The target was SoxS protein from Paracoccus: MGAAAVMLPLGVRAAPPSGWRLMMVESPACHHCRAWHAQIGPGYAASAAGRAAPILHVDVDGPYPDGLALARRPWITPTFVLLSDGSEAGRIEGYVGQRYFYPVLEEMMRGAGLTLGA

The starting nanobody, numbered sequentially along its chain, was: QVQLQESGGGLVQAGGSLRLSCAASGTTDNIISMGWYRQAPGKERELVAGITDDGRTHYADSVKSRFTISRDNAKNTVYLQMNSLKPEDTAVYYCAADVLIYRSEQYWGQGTQVTVSS

The two are predicted to dock like this:
């Protein structure tokens, strides 16, 4: 039973993240990022938004995933970028707080054409 | 509401320096970032430099290493130190503040003229 070796070309950039993703651009020194992690982070993956757009955590100073198409380089932390196959479909700059995070995020998701499941 | 007042513009020879100030007043508790934009005649307004409420700075490539943004938190004041000025830096410089309550809103000063002569 021989194993087939798949030879990838040298120098090819990794494919961008596939599907819908929420990229959270953050910094360890960011007070608002810490608030998000305390208030939203533990429940995000299980939420309707989190199931539809799994989180990607990225340091504002990089490295960023390869192959992204962003409107502009983020510099405010946190910034939440909705990605569709690596292309920016919308962004929220700043953390609106626990009460409004999901309503604001889900409005952006619907405006971008993301269907939230039951 | 947030009110922004710029000062420190003027006429300077190429290679010279200027320091712009922007004082924020009113309801300043929810300012998440402040920054400087500029608009030269016939051009679109562009971001020059920004600083977040946790002190992270950002610069346009055209001004990196020549301009420095800083903040005095006690006075809600942001400064732009502009060194090694060039004729292409000639523009009206606007202070802006990003305020986040429910949605992000941007407030603007009235602008200050910077003219760099050859």
């Amino acid at each position: 039973m021989g194993a087939a070796a798949v030879m990838l070309p040298l120098g090819v950039r990794a494919a961008p993240p596939s599907g819908w993703r929420l990229m959270m651009v953050e910094s360890p020194a960011c007070h608002h990022c810490r608030a998000w992690h305390a208030q939203i982070g533990p429940g995000y993956a299980a939420s309707a938004a989190g199931r539809a757009a799994p989180i990607l955590h990225v340091d504002v100073d990089g490295p960023y995933p390869d192959g992204l198409a962003l409107a502009r380089r983020p510099w405010i932390t946190p910034t939440f970028v909705l990605l569709s196959d690596g292309s920016e479909a919308g962004r929220i700059e700043g953390y609106v707080g626990q009460r409004y995070f999901y309503p604001v995020l889900e409005e952006m998701m619907r405006g971008a054409g993301l269907t939230l499941g039951a | 509401q947030v009110q922004l007042q710029e000062s420190g513009g003027g006429l300077v020879q190429a290679g010279g320096s200027l320091r712009l100030s922007c004082a924020a007043s009113g309801t300043t508790d929810n300012i998440i970032s402040m920054g400087w934009y500029r608009q030269a005649p016939g051009k679109e307004r562009e971001l020059v430099a920004g600083i977040t409420d946790d002190g992270r700075t950002h610069y346009a490539d055209s001004v990196k290493s020549r301009f420095t943004i800083s903040r005095d938190n006690a006075k809600n004041t942001v400064y732009l130190q502009m060194n090694s000025l060039k004729p292409e830096d000639t523009a009206v410089y606007y202070c802006a503040a990003d305020v986040l309550i429910y949605r992000s809103e941007q407030y603007w000063g009235q602008g200050t003229q910077v003219t760099v002569s050859s």

All structures and changes in binding described here came from computation, and none was measured.

## Variant 1: position 102

Per the model, Y102D probably impaired recognition of the target. In CDR3 of the starting nanobody, Y102 lay against the target's helical Y100. Aspartate replaced a broad aromatic face with a short, charged group, which presumably made a poor partner for that ring. The variant could not be placed reliably on the target, and the starting design was retained.

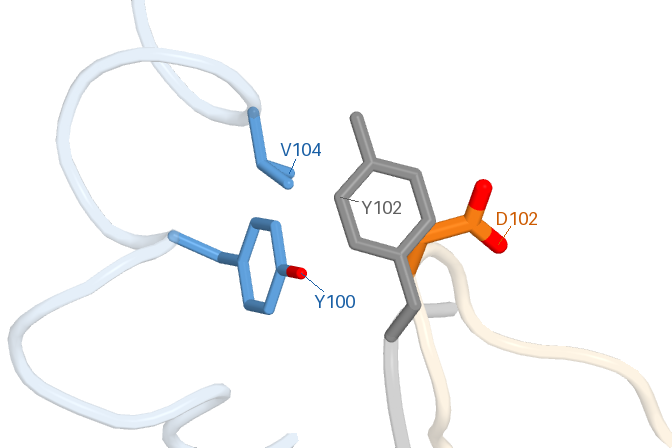
Y102D is shown near target Y100 and V104, with the old side chain in gray, the new one in orange and the target's residues in blue. The close-ups each come from a single predicted structure, whose polar contacts are dashed; some don't hold up in repeat predictions, and the text doesn't count them.

## Variant 2: position 33

Due to S33D, the predicted interaction was severely undermined. S33, in the binder's CDR1, rested on W75 and I76, two hydrophobic residues in a target loop. A carboxylate is costly to strip of water, and neither neighbour offered a compensating charge, which may explain why no dependable binding position emerged. The substitution was dropped.

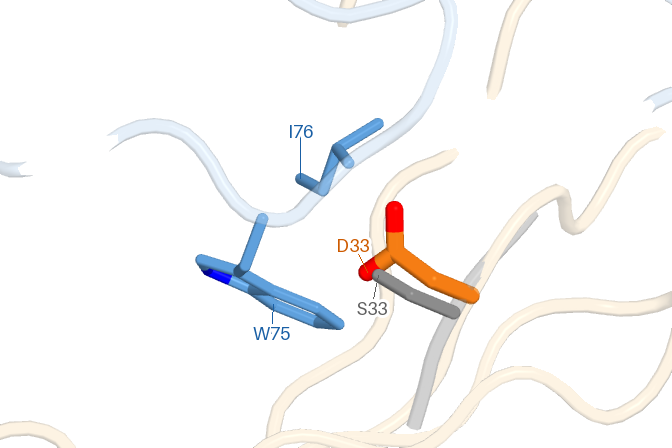
S33D is shown beside target W75 and I76.

## Variant 3: positions 100 and 101

The L100D+I101L variant's predicted affinity for the target decreased sharply. In CDR3, L100 had covered the target loop formed by G94, Y95 and V96, while I101 only grazed V96. Putting a charge on this largely nonpolar patch was the likelier problem, but the pair was tested together and left no trustworthy complex to inspect. Neither substitution was kept.

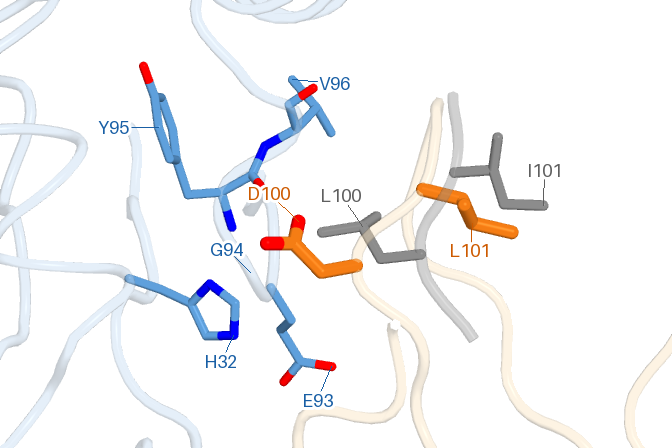
L100D+I101L is shown with target H32, E93, G94, Y95 and V96.

## Variant 4: positions 53 and 102

For the D53N+Y102S variant, the modelled interface bound far worse. D53, in CDR2, had touched and hydrogen-bonded to the target's helical H32. Asparagine kept its size but removed its charge, while serine removed the binder's ring from beside target Y100. Two separate contacts were thus altered at once, and either could have left the placement as uncertain as it was. Both substitutions were discarded.

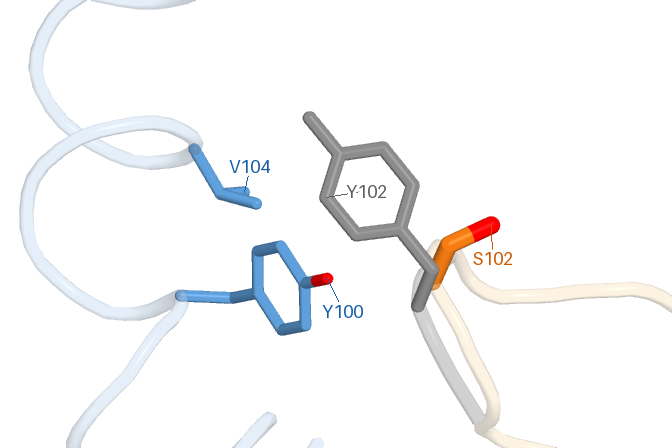
Y102S is shown near target Y100 and V104, with the variant laid onto the earlier design's pose.

## Variant 5: position 50

Per the model, G50N probably impaired recognition of the target severely. G50, in CDR2, made only marginal contact with target W75, but a glycine can matter for the room it leaves. Asparagine may have crowded the tryptophan or strained the binder's backbone. With no reliable complex, both explanations remained inferences, and glycine stayed.

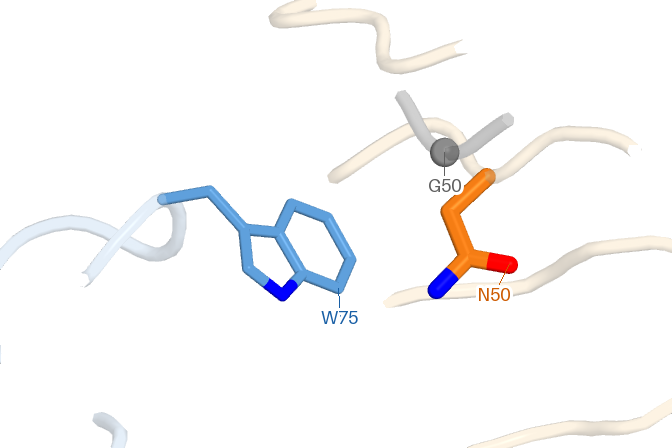
G50N is shown next to target W75.

## Variant 6: positions 53 and 58

Due to D53N+H58M, the computed interaction was greatly undermined. Both positions lay in CDR2, where D53 hydrogen-bonded to target H32 and H58 leaned on target W75. Methionine offered a flexible chain in place of a flat ring. The variant found no convincing placement and was set aside. D53N had now appeared in two large losses, which cast suspicion on it without isolating its effect.

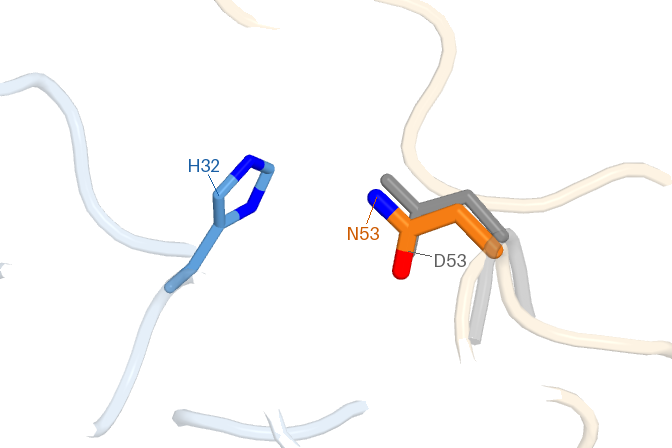
D53N is shown next to target H32.

## Variant 7: positions 52 and 103

The T52I+R103Y variant's affinity for the target was predicted to fall steeply. T52, in CDR2, had sat against target W75, and R103, in CDR3, had formed a salt bridge with the target's helical E107. Tyrosine could not preserve that charge pairing, and isoleucine added bulk beside the tryptophan. Either might have been responsible, since the new contacts could not be established. The starting design remained in place.

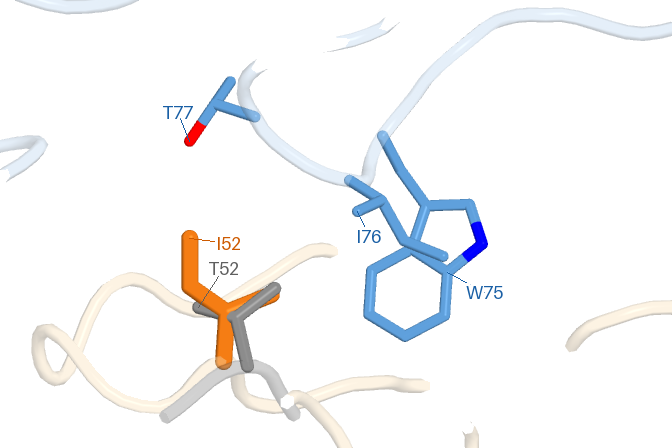
T52I is shown with target W75, I76 and T77.

## Variant 8: positions 56 and 100

For the R56N+L100F variant, the interface was expected to bind much more weakly. R56, in CDR2, had contacted target V60 and formed a salt bridge with target D61. Asparagine lacked both its reach and its charge. Phenylalanine kept binder position 100 hydrophobic, but its rigid ring may have fitted poorly against the target's G94–V96 loop. No well-defined complex resulted, and the pair was dropped.

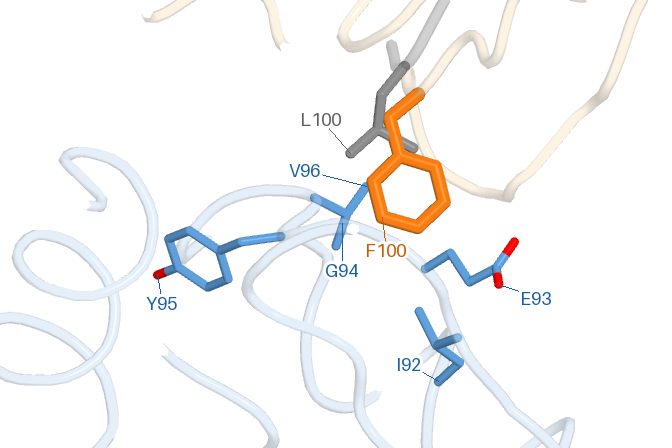
L100F is shown with target I92, E93, G94, Y95 and V96.

## Variant 9: position 54

Per the model, D54K probably caused a large loss of recognition. D54, in CDR2, only brushed target A29, C30 and H31, so its contacts did little to explain the size of the effect. A longer side chain of opposite charge may have been unwelcome near the target's histidines, or may have disturbed the CDR2 loop. The binding position became uncertain, and aspartate was retained.

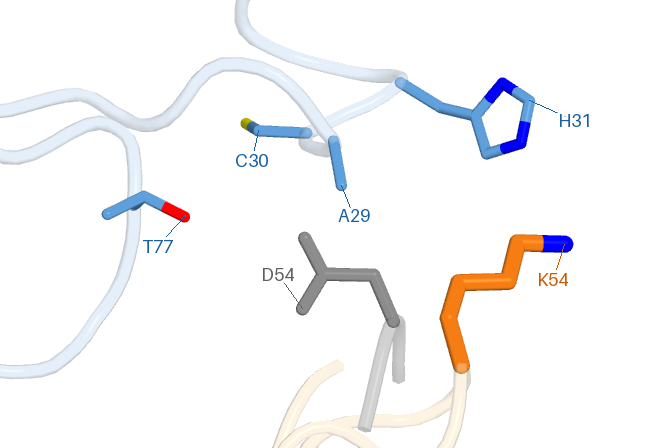
D54K is shown with target A29, C30, H31 and T77.

## Variant 10: position 102

Due to Y102H, the predicted interaction was neither appreciably reinforced nor undermined. Histidine lay against target Y100 just as the binder's tyrosine had. Set beside the loss with aspartate, this suggested that a flat ring served the contact and that the tyrosine hydroxyl was dispensable. With no clear gain, the starting nanobody was still the best design so far.

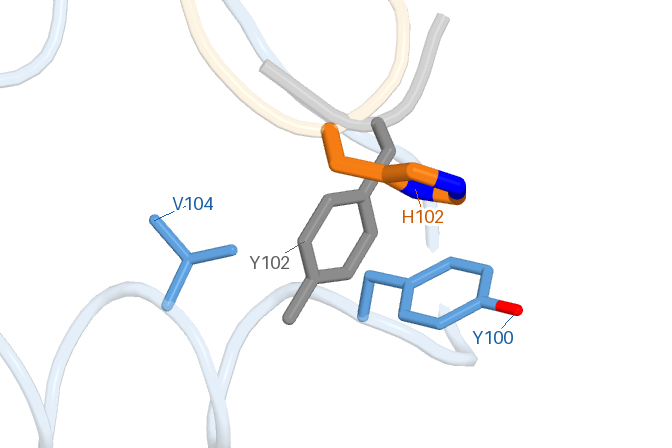
Y102H is shown near target Y100 and V104.

## Variant 11: position 33

The S33A variant's predicted affinity for the target increased greatly. Alanine touched the same target residues as serine, W75 and I76, but lacked the hydroxyl. The gain therefore probably came from sparing a polar group the cost of burial against hydrophobic neighbours. That reading also fitted the large loss with aspartate here. S33A was carried forward as the best design so far.

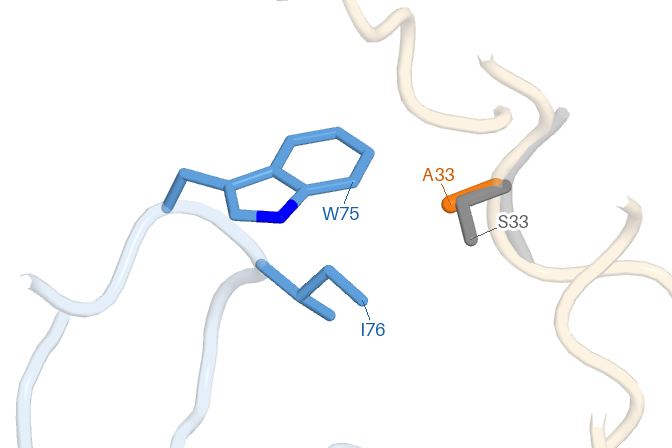
S33A is shown beside target W75 and I76.

## Variant 12: positions 54 and 56

For the D54A+R56P variant, the modelled interface bound far worse. Binder A54 retained only a slight touch on target H31, having lost those on A29 and C30. Binder P56 made no persistent contact, so the packing with target V60 and the salt bridge with D61 both disappeared. Proline may also have distorted CDR2 by restricting its backbone. The pair was not kept.

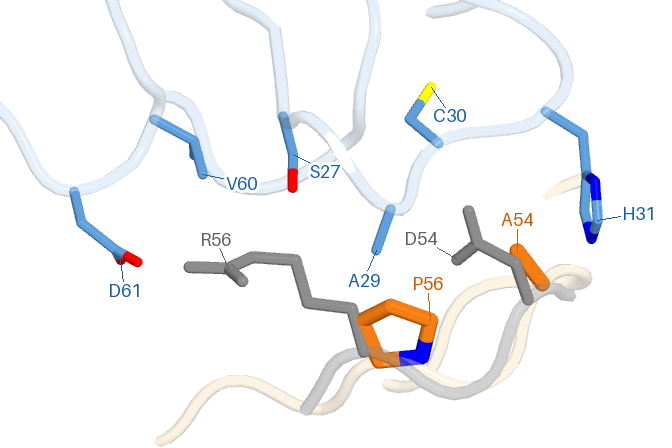
D54A+R56P is shown with target S27, A29, C30, H31, V60 and D61.

## Variant 13: positions 53 and 54

Per the model, D53I+D54G probably weakened recognition of the target drastically. Isoleucine could not reproduce the hydrogen bond from binder D53 to target H32, and neither new residue stayed in contact with the target. Removing both aspartates apparently released this part of CDR2 from the target's A29–H32 stretch, although their separate contributions were unresolved. Both aspartates stayed.

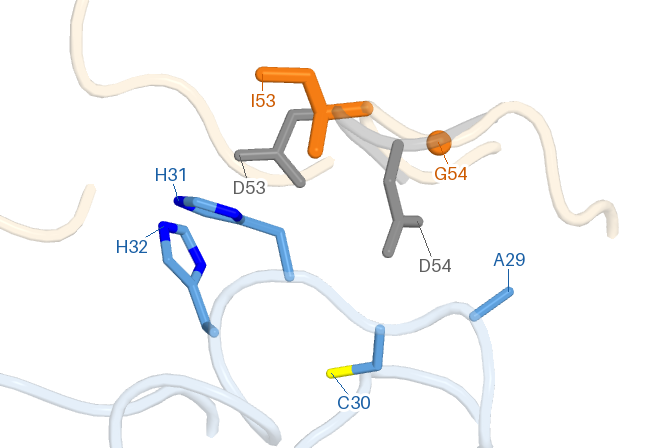
D53I+D54G is shown with target A29, C30, H31 and H32.

## Variant 14: positions 32 and 102

Due to I32N+Y102M, the computed interaction was undermined. In CDR1, I32 had lightly touched target H32, I76, E93 and G94. Its asparagine replacement hydrogen-bonded to the backbone of target E93, as did binder S104, and M102 still lay against target Y100. These contacts did not explain the loss. Burying a polar amide or giving up the aromatic ring may have outweighed the new hydrogen bonds. The variant was discarded.

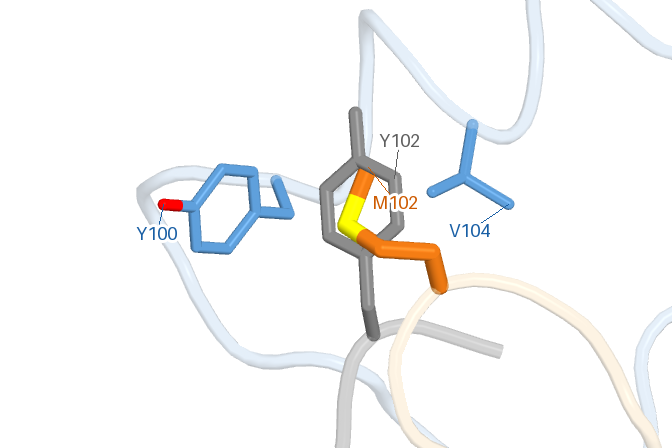
Y102M is shown near target Y100 and V104.

## Variant 15: positions 52 and 53

The T52S+D53S variant's expected affinity for the target decreased markedly. Both CDR2 side chains became smaller. S52 only skimmed target W75, where threonine had packed, and S53 only skimmed target H32, without aspartate's hydrogen bond. Serine was polar but apparently lacked the reach for either role. Every replacement of D53 had accompanied a large loss, though always alongside another substitution. The S33A design was retained.

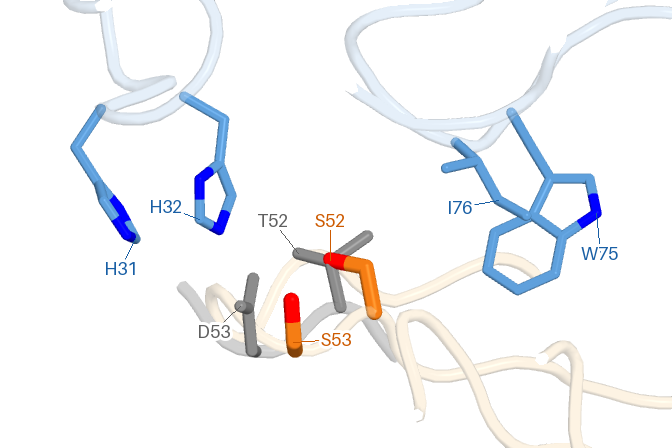
T52S+D53S is shown with target H31, H32, W75 and I76.

## Variant 16: positions 34 and 98

For the M34V+D98T variant, the predicted interface bound better. In CDR3, D98 had rested on target I76 with its negative charge close to target E93. Threonine kept the I76 contact and removed that charge, plausibly easing repulsion. In CDR1, V34 grazed target W75 as methionine had, although an effect within the nanobody's fold could not be excluded. Binder R56 lost its packing with target V60. Both substitutions joined S33A in the best design so far.

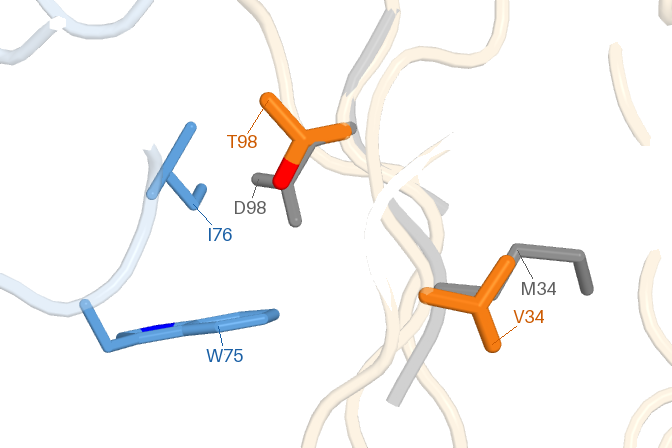
M34V+D98T is shown beside target W75 and I76.

## Variant 17: positions 100 and 104

Per the model, L100I+S104D probably enhanced recognition of the target. Binder I100 covered the same G94–V96 loop as leucine. Also in CDR3, S104 had scarcely reached target E93, whereas D104 settled against the target strand at I92 and E93 and hydrogen-bonded to the E93 backbone. These contacts may have outweighed both the proximity of two negative charges and the loss of a hydrogen bond from binder D54 to the backbone of target H31. The substitutions were carried forward together, with neither tested alone.

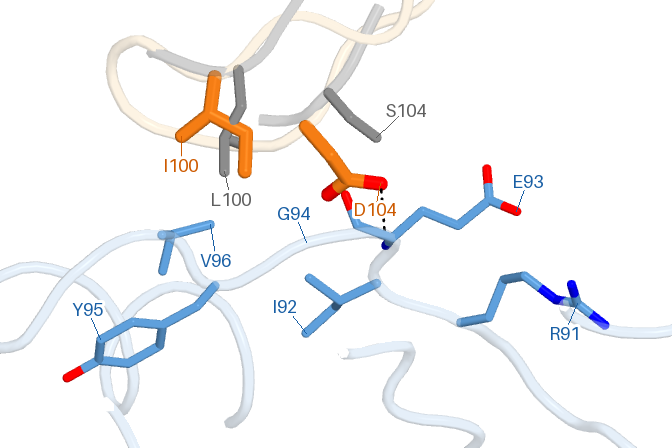
L100I+S104D is shown with target R91, I92, E93, G94, Y95 and V96.

## Variant 18: position 33

Due to A33Y, the modelled interaction was badly undermined. Alanine had fitted against target W75 and I76, whereas the tyrosine variant could not be positioned with any certainty. Although aromatic rings often pair well with tryptophan, this site apparently had no room for one. Size seemed to matter here as well as polarity, and alanine stayed.

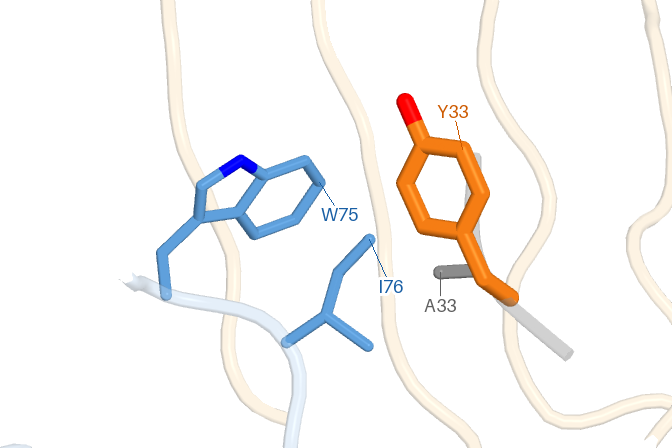
A33Y is shown beside target W75 and I76.

## Variant 19: positions 33 and 100

The A33M+I100L variant's predicted affinity for the target dropped substantially. Binder M33 still touched target W75 and I76, L100 still covered the G94–V96 loop, and T52 gained contact with I76. However, binder D53, T98 and D104 lost their packing with target H32, I76 and I92, respectively. Methionine may have wedged the surfaces apart. It was the likelier cause because leucine had served in earlier designs, but the pairing prevented a firm assignment. Neither substitution was kept.

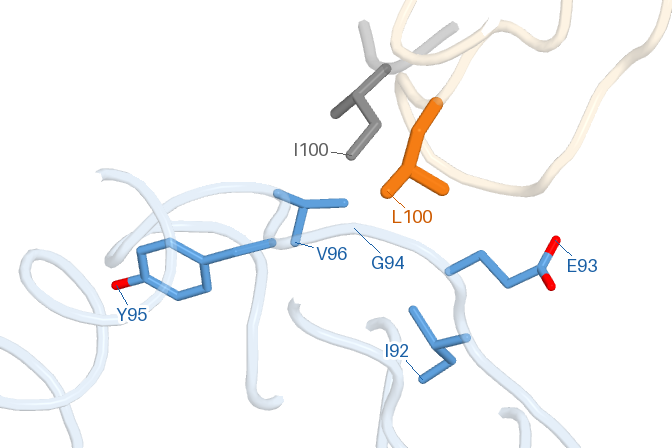
I100L is shown with target I92, E93, G94, Y95 and V96.

## The final design

The best design overall was variant 17, carrying S33A+M34V+D98T+L100I+S104D. It was predicted to bind far better than the starting nanobody, and its interface was modelled with confidence.

Its sequence was: QVQLQESGGGLVQAGGSLRLSCAASGTTDNIIAVGWYRQAPGKERELVAGITDDGRTHYADSVKSRFTISRDNAKNTVYLQMNSLKPEDTAVYYCAATVIIYRDEQYWGQGTQVTVSS

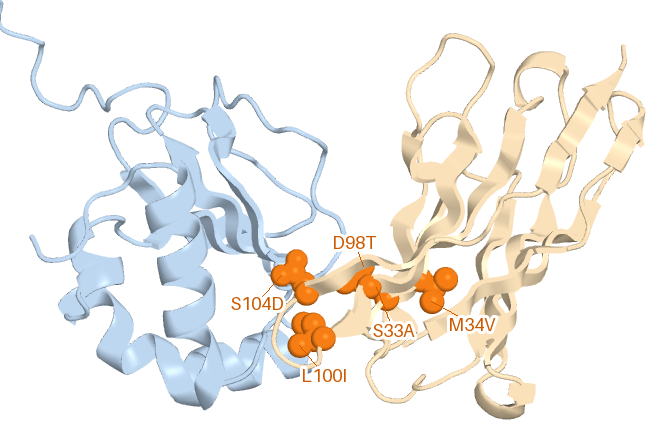
The whole final complex is shown with the target in pale blue, the binder in pale orange and the side chains that differ from the start as orange spheres.

## What the predictions favored

The predictions favored a close fit around target W75 and I76, supplied by binder A33, framework L47, H58 and T98. The clearest lesson was a small, nonpolar side chain at position 33, where alanine surpassed serine and variants with aspartate, tyrosine or methionine fared far worse. Glycine was preferred to asparagine at nearby position 50.

Along CDR3, the favored design offered neutral threonine at 98, a branched hydrophobic residue at 100 for the target's G94–V96 loop, and a ring at 102, tyrosine or histidine, for target Y100. Binder R103 touched target V104 and paired with E107, while binder D104 hydrogen-bonded to the backbone of target E93. In CDR2, D53 supplied the hydrogen bond to target H32. Support for the choices at 53, 98, 100, 103 and 104 came only from paired substitutions.

The predictions argued against bulk at binder positions 33 and 50, negative charge at 33, 102 and probably 100, lysine at 54, and stripping CDR2 of its polar contacts. Nearby like charges called for a case-by-case judgment, since one improved variant removed an aspartate near target E93 and another added one that could bond to its backbone.